Student: How can a minibinder grip a site where exposed aromatic rings lie among charged side chains and backbone groups seeking hydrogen bonds? The target is an archaeal PRC-barrel domain-containing protein.

Target: MKITNPHDLVGKEVYDANGNVIGKIDKCWKSWNEEYPGWFFGIKPNEATRDTWFRGTHKLVPIYSDYIKEVTDHVTLNRTTEQLGHFWNRAVPFGTTTYPTDQLVDMPIYDKNHSRVGTFYGWVESDGTYKQYGCFVDPYLCDTWNLPHNAIMPLPPNYFYQVTDTITLDRTLDELREYWQKQYRFK

Starting binder: MPDIKKIVKDFYRSLAVEGEEEGSDDSEDLESDMLIAIFILQVGGVDNYFKNKKILNKFKEVIEMLKGEKLTETEQEELNQMERILKDYERRQ

This is the structural model for those sequences.
């Protein structure tokens, strides 16, 4: 979600996607990364959330502005506490983190609506400056979108919604198409 | 005497634009500061941050200092993640 005044979120209670209270926004930081613009927020988790969903005794846990679904008198996230705990206990998968690429290779990938996107490839370079995860786009989508067969497209780590025996993204096929049209010639 | 908690906190604060930190930070929790640093690096792109040699050198310094500390199980797991981030970056260079 685009946040116009992120400092106003500090002190607001945070609800997960199921309506469970997680804690409160304690602080924010602006990303200086122009490819991932937005804000990071530190949540001070309440005792119940910490005790139920995290191994550690973290006093502060991070989110990114894309995880925010709605801001009213409180902040509502588009992820459940279990999904957030998966990231926080394992770090966001990128490279040699909690989800090394060899653990993800060949996993099927689904969009937000459970439509097939493709399979996990491994590393790709974006703009020649850094590496991201990559996806073999499904042959049907390649035909529909006029992509070369065996097209490999980048997957930013913050698109990952859940990793089980499959990868589920927090983006629709239409959102992925728009993103990849901008990156069609990436390498 | 260098304080590892302060050094880790100073590191992730170096990733913020124009020092846009808000709120009272009374966290002296090393595992939270390490998690925040890892999260920002991963979401914002390791290569993008590390093209700034000052940030890269600070990250290396933080890793070396953490190796000299007695860490909890969670902190050790987070250190292992930081080491993997650095090794993967150096392999790509």
């Amino acid at each position: 979600m685009k946040i116009t005044n992120p400092h106003d979120l500090v002190g607001k209670e945070v609800y997960d996607a199921n309506g469970n209270v997680i804690g409160k926004i304690d602080k924010c930081w602006k990303s200086w990364n122009e490819e991932y613009p937005g804000w990071f927020f530190g949540i001070k988790p309440n005792e119940a959330t910490r005790d139920t969903w995290f191994r550690g005794t973290h006093k502060l846990v991070p989110i990114y502005s894309d995880y925010i679904k709605e801001v009213t008198d409180h902040v509502t996230l588009n992820r459940t506490t279990e999904q957030l705990g998966h990231f926080w206990n394992r770090a966001v998968p990128f490279g040699t983190t909690t989800y090394p690429t060899d653990q993800l290779v060949d996993m099927p990938i689904y969009d937000k609506n459970h439509s097939r996107v493709g399979t996990f490839y491994g590393w790709v370079e974006s703009d020649g400056t850094y590496k991201q995860y990559g996806c073999f786009v499904d042959p049907y989508l390649c035909d529909t979108w006029n992509l070369p067969h065996n097209a490999i497209m980048p997957l930013p780590p913050n698109y990952f919604y859940q990793v089980t025996d499959t990868i589920t993204l927090d983006r629709t096929l239409d959102e992925l198409r728009e993103y990849w049209q901008k990156q069609y010639r990436f390498k | 005497m260098p304080d590892i908690k302060k050094i880790v906190k100073d590191f992730y604060r170096s990733l913020a634009v124009e020092g846009e930190e808000e709120g009272s930070d009374d966290s002296e929790d090393l595992e939270s500061d390490m998690l925040i640093a890892i999260f920002i690096l991963q979401v914002g792109g390791v290569d993008n941050y590390f093209k700034n040699k000052k940030i890269l050198n600070k990250f290396k310094e933080v890793i070396e200092m953490l190796k000299g500390e007695k860490l909890t199980e969670t902190e050790q797991e987070e250190l292992n993640q930081m080491e993997r981030i650095l090794k993967d970056y150096e392999r790509r260079q």

Tutor: It has to cover greasy surface without stranding polar groups away from water. All structures and binding outcomes here are computed predictions, not assay results. Each round makes replacements in the best design so far and is judged against it.

Student: What does Thr74Asn do in helix 5?

Tutor: Computed binding holds steady, so it is not kept. Threonine grazes target Arg55 and His58. Asparagine hydrogen-bonds to that arginine, but binder Glu20 loses its bond to target His7.

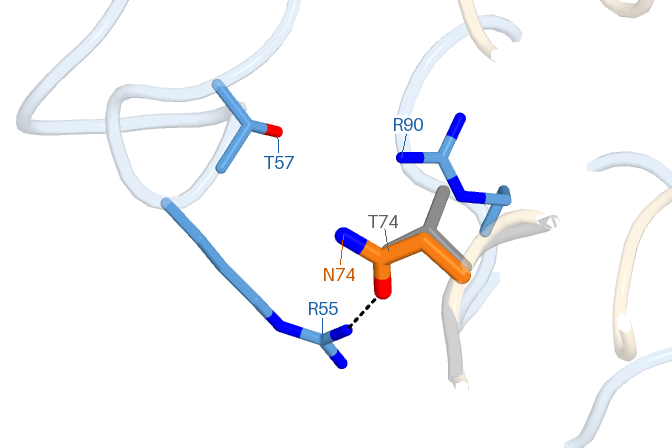
Thr74Asn, with the old side chain gray, the new orange, and target Arg55, Thr57 and Arg90 blue. In every panel, a dashed line is a polar contact in that particular model; a bond that most other predictions lack is treated as absent in the text.

Student: And Val17Ile in the loop after helix 1, with Asp88Asn in helix 5?

Tutor: Predicted affinity is about the same, and neither stays. The binder shifts: residue 17 keeps its backbone bond to target Lys30 but packs against Trp32 instead, while residue 88 gains contact with target Tyr130.

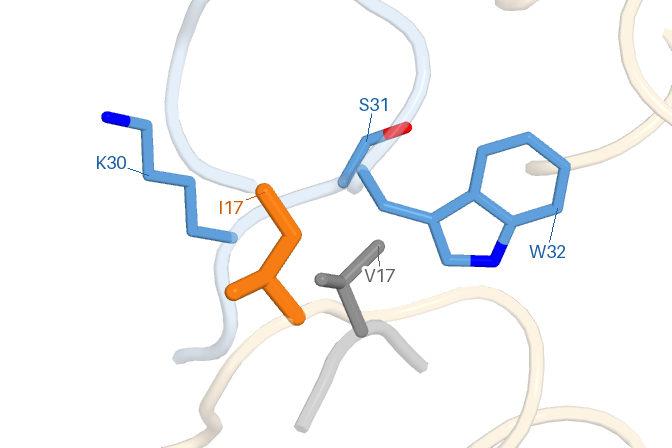
Val17Ile beside target Lys30, Ser31 and Trp32.

Student: What about Ala16Leu in that loop, with Arg92Tyr in helix 5?

Tutor: Computed binding goes up, and both carry forward. Leucine, like alanine, rests on target Trp29 and may cover more of its ring, although binder Tyr12 loses its packing there. Neither residue at 92 makes steady contact, but the pairing prevents crediting leucine alone.

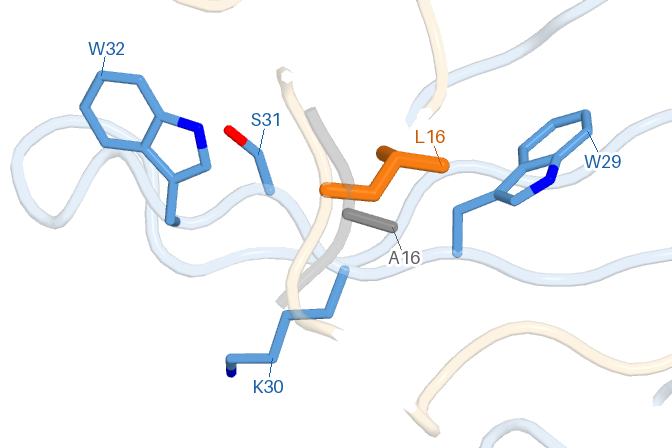
Ala16Leu beside target Trp29, Lys30, Ser31 and Trp32.

Student: How does Phe39Arg fare in helix 2?

Tutor: Predicted affinity decreases, so phenylalanine stays. Its ring lies among target Phe40, Pro62, Ile63, Tyr64 and Tyr67. In a shifted pose, arginine retains Pro62 and bonds to the target's Phe87 backbone, but leaves the rest. A charged group probably suits this hydrophobic patch poorly.

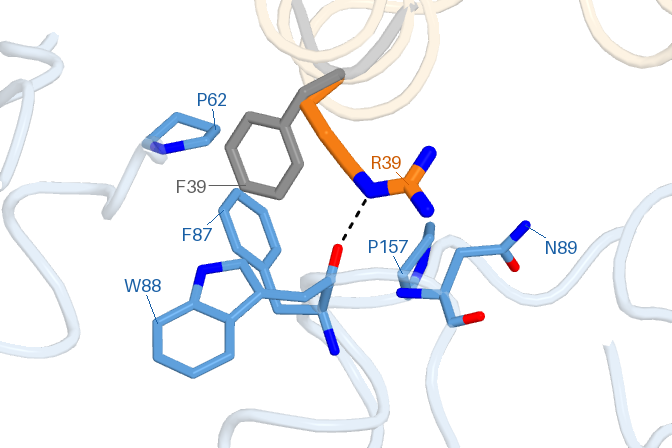
Phe39Arg with target Pro62, Phe87 and Trp88.

Student: And Tyr12Arg in helix 1?

Tutor: Predicted affinity increases, and Arg12 is kept. Tyrosine only brushes target Trp29, whereas arginine packs against it, plausibly through attraction between a cation and an aromatic ring. Binder Leu16 also reaches target Phe40, and several hydrogen bonds rearrange.

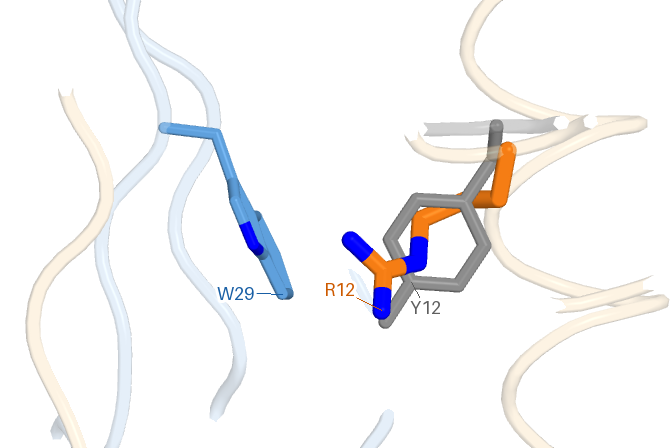
Tyr12Arg beside target Trp29.

Student: What follows from Gln42Leu in helix 2 and Glu77Ala in helix 5?

Tutor: Computed binding goes down sharply, and both are dropped. Residue 42 trades a glancing contact with target Pro157 for packing against Thr96, and residue 77 loses its light touch on target Arg55. Elsewhere, binder Leu16 leaves target Phe40, and binder Tyr49 loses its bond to target Asn33. These modest changes hardly explain so large a fall.

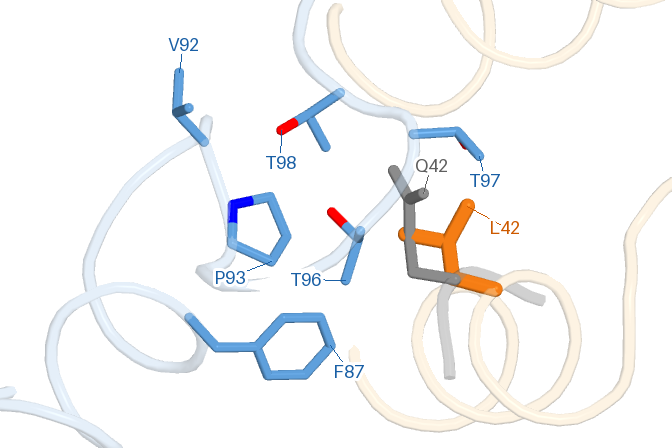
Gln42Leu near target Phe87, Pro93 and Thr96.

Student: What about Glu22Tyr in the loop?

Tutor: Computed binding goes up, so Tyr22 joins the best design so far. Glutamate's hydrogen bond to target His7 disappears, but the backbone bond to target Cys28 survives, and the ring lies against His7, Cys28 and Trp39. Broader packing seems to outweigh the lost bond.

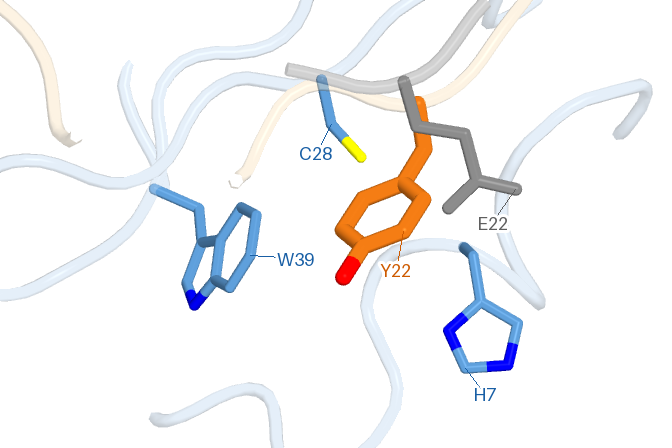
Glu22Tyr with target His7, Cys28 and Trp39.

Student: And Ser27Arg in the loop, with Ile36Val in helix 2?

Tutor: Predicted affinity decreases greatly; neither is kept. Serine hydrogen-bonds to target Asp26 and touches Leu60, while arginine brings positive charge beside target Lys44. Valine retains target Trp29 and Pro62 but loses isoleucine's contact with Leu60. Repulsion, lost packing or both could be responsible.

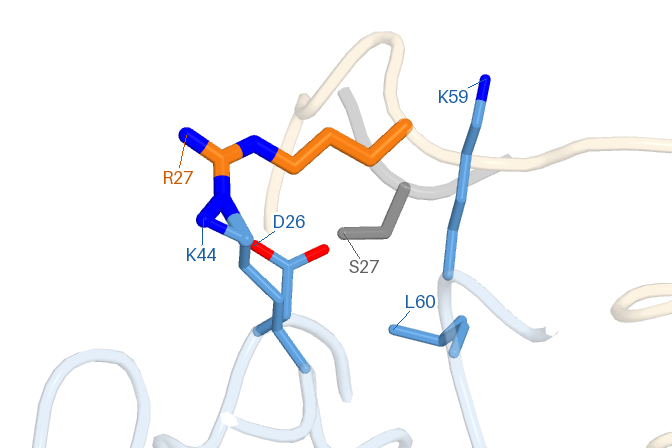
Ser27Arg among target Asp26, Lys44, Lys59 and Leu60.

Student: What does Thr74Val do?

Tutor: Computed binding is essentially unchanged, so threonine remains. Its packing against target Gly56 gives way to a faint contact with His58. With asparagine also neutral, this position appears tolerant.

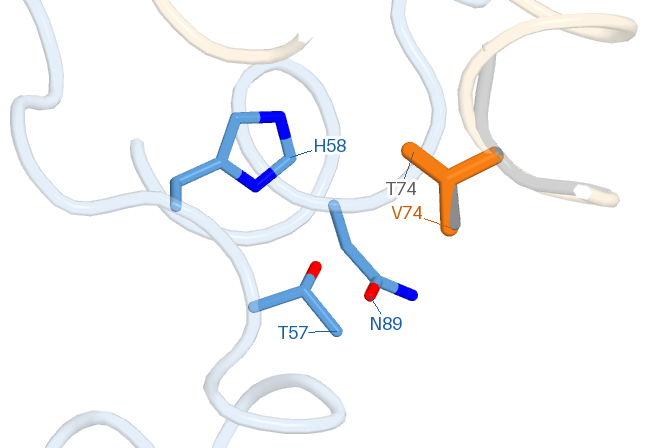
Thr74Val near target Thr57, His58 and Asn89.

Student: And Glu20Ile in the loop?

Tutor: There is a large decrease in predicted affinity, so glutamate stays. Isoleucine packs against target Lys30 and Trp39, but the backbone bond to Lys30 is gone. Binder Ser14 and Leu15 lose their bonds to target Trp32, and binder Arg12 leaves target Trp29. A branched side chain may disturb the loop's shape and its neighbours.

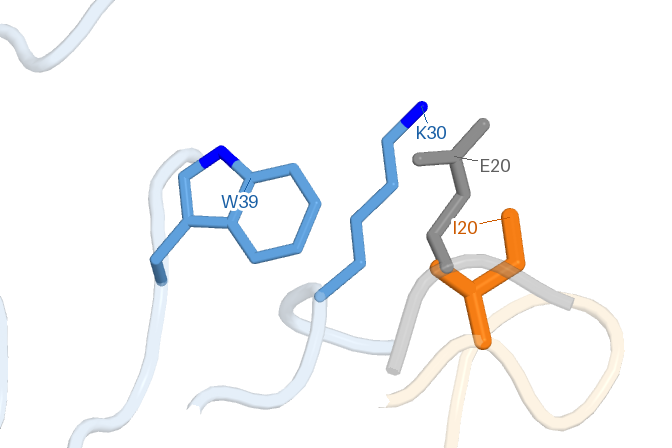
Glu20Ile beside target Lys30 and Trp39.

Student: How about Gln81Glu in helix 5?

Tutor: Predicted affinity stays level, and glutamine is retained. It skims target Val92, Pro93 and Thr98, whereas glutamate forms a salt bridge with target Arg90. That attraction may merely repay the cost of shedding water.

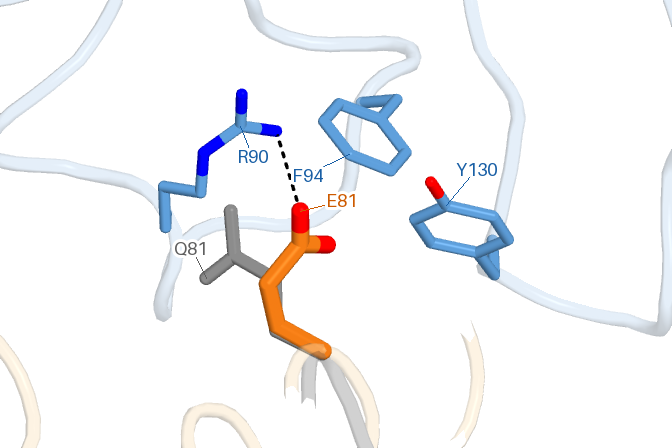
Gln81Glu with target Arg90, Phe94 and Tyr130.

Student: And Val43Gln in helix 2?

Tutor: Computed binding scarcely moves, so valine stays. Both side chains contact target Phe40 and Tyr64. Glutamine adds a hydrogen bond to target Tyr67 without evident benefit.

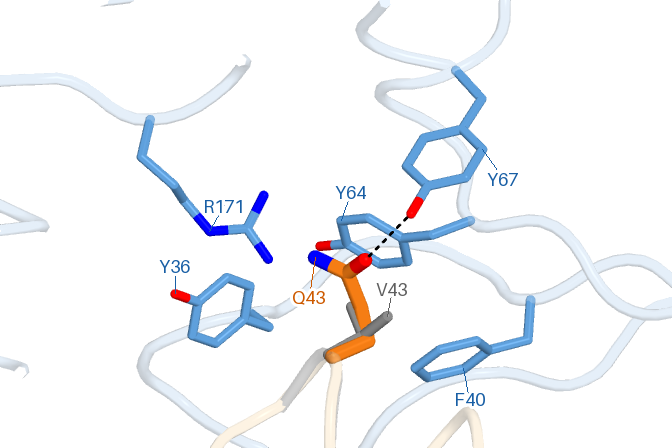
Val43Gln near target Phe40, Tyr64 and Tyr67.

Student: What happens with Glu31Ser and Leu35Phe, both in helix 2?

Tutor: Computed binding goes down steeply, and both are discarded. Glutamate packs against and hydrogen-bonds to target Thr57 and His58, which serine hardly reaches. Phenylalanine keeps leucine's target partners, His58, Val61, Pro62 and Trp88. The lost bonds are a plausible cause, though the bulkier ring may contribute.

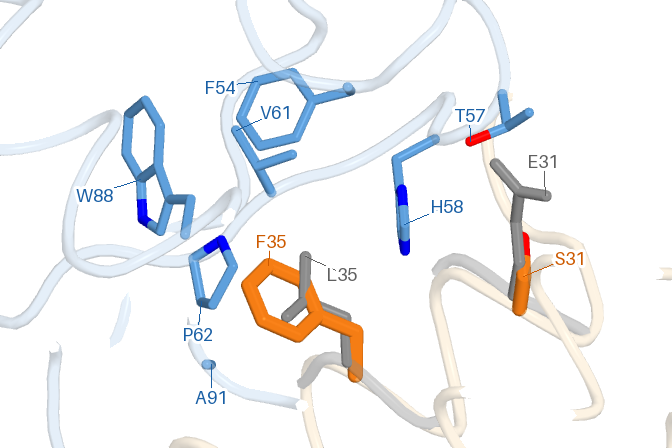
Leu35Phe and Glu31Ser with target Thr57, His58, Pro62 and Trp88.

Student: And Leu15Ala in helix 1, with Asp29Ile in the loop?

Tutor: Predicted affinity decreases sharply, so neither carries forward. Beforehand, Leu15 makes a backbone hydrogen bond with target Trp32, and Asp29 lies against target Lys59. The variant cannot be placed reliably on the target, so its contacts offer no explanation.

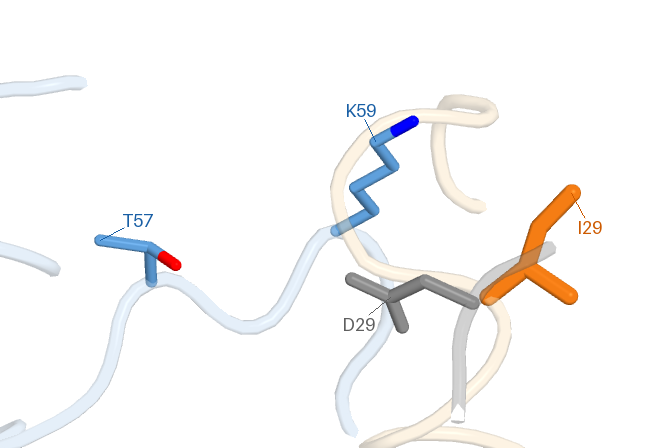
Asp29Ile laid onto the earlier pose, near target Thr57 and Lys59.

Student: What does Glu31Gln do?

Tutor: It leaves computed binding about where it is, and is not adopted. Glutamine still packs against target Thr57 and His58 and bonds to Thr57. This suggests that the charge is dispensable when length and hydrogen bonding remain.

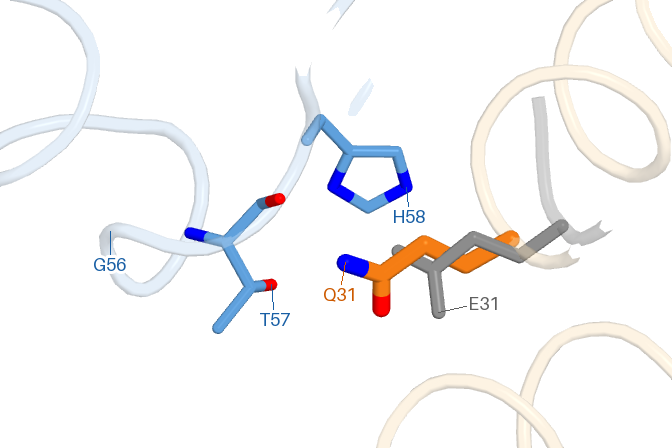
Glu31Gln beside target Gly56, Thr57 and His58.

Student: How about Glu21Gln in the loop, with Ile85Gln in helix 5?

Tutor: Computed binding goes down, and neither stays. Residue 21 still touches target Trp29, but both it and binder Asp25 lose salt bridges to target Lys27. Residue 85 has no steady contact either way. Weaker charge pairing is plausible, though an effect on the binder's fold cannot be excluded.

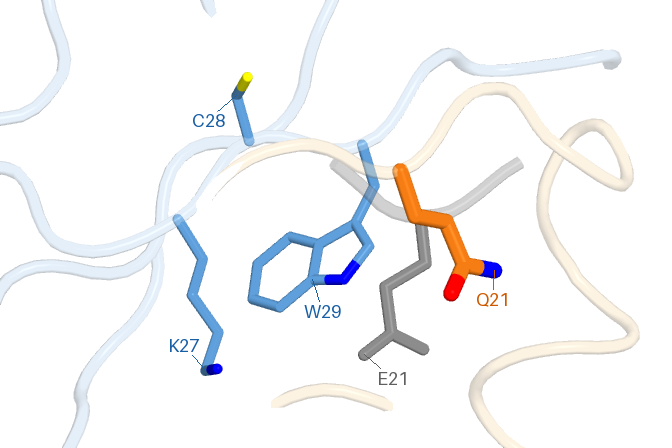
Glu21Gln with target Lys27, Cys28 and Trp29.

Student: And Asn48Asp in helix 3, with Asp88Glu in helix 5?

Tutor: Predicted affinity decreases, so both are set aside. Asparagine hydrogen-bonds to target Glu35, while aspartate puts a like charge beside it, and binder Tyr49 loses its bond to target Asn33. These costs may outweigh Asp48's new salt bridge to target Lys182 and Glu88's new bond to target Tyr130.

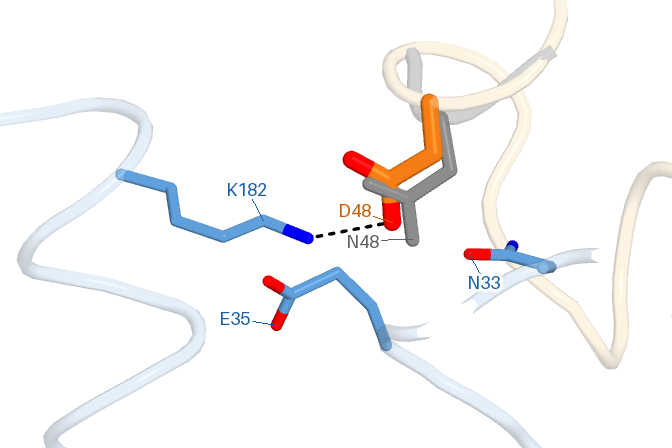
Asn48Asp near target Asn33, Glu35 and Lys182.

Student: What about Ile55Phe in helix 4?

Tutor: Computed binding goes down a long way, and isoleucine stays. Both pack against target Trp32, but binder Ser14 loses its backbone bond to that residue. Binder Ser27 and Glu28 also lose polar links to target Asp26 and Lys27, respectively. The larger ring may unsettle the binder's fit.

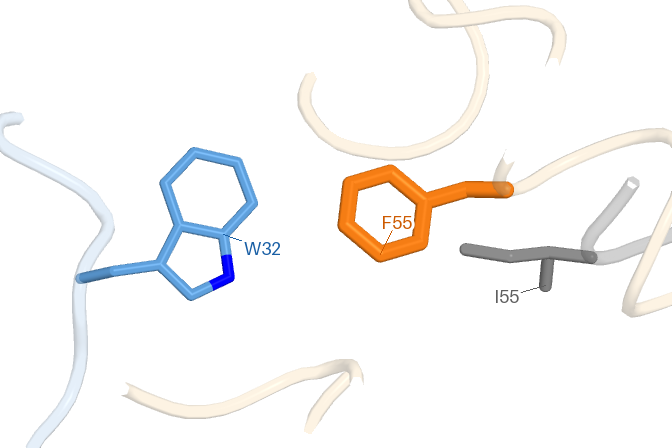
Ile55Phe beside target Trp32.

Student: Which design is best overall?

Tutor: The one carrying Tyr12Arg, Ala16Leu, Glu22Tyr and Arg92Tyr. Its predicted affinity is far above the starting design's, and its interface is modelled with confidence.

Final binder: MPDIKKIVKDFRRSLLVEGEEYGSDDSEDLESDMLIAIFILQVGGVDNYFKNKKILNKFKEVIEMLKGEKLTETEQEELNQMERILKDYERYQ

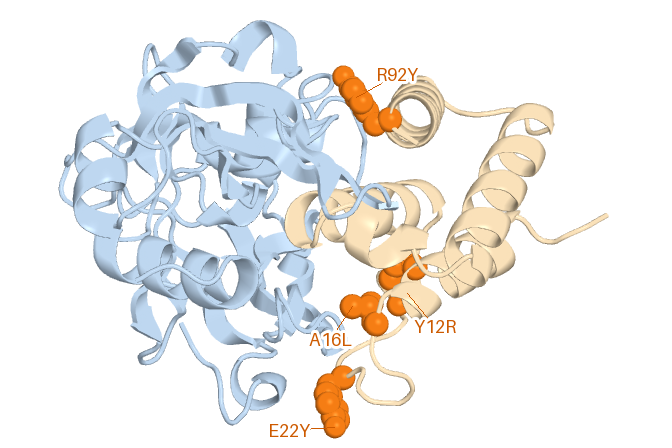
The final complex, with the target pale blue, the binder pale orange and the changed side chains as orange spheres.

Student: So what does this target want from a binder?

Tutor: The predictions favor a hydrophobic face on helix 2, with Leu35, Ile36 and the ring of Phe39 around target Pro62, flanked by a long hydrogen-bonding side chain at 31. They favor Arg12, alongside Leu16, over target Trp29, and Tyr22 against target His7 and Trp39. The binder's loop should keep its backbone pairing with target Asp26, Cys28 and Lys30, and offer acidic side chains to target Lys27.

They disfavor arginine at binder position 39, isoleucine at 20 and phenylalanine at 55. Less certainly, since the evidence comes from paired replacements, they warn against placing like charges beside target Lys44 or Glu35, and against shortening binder residues 31 or 36.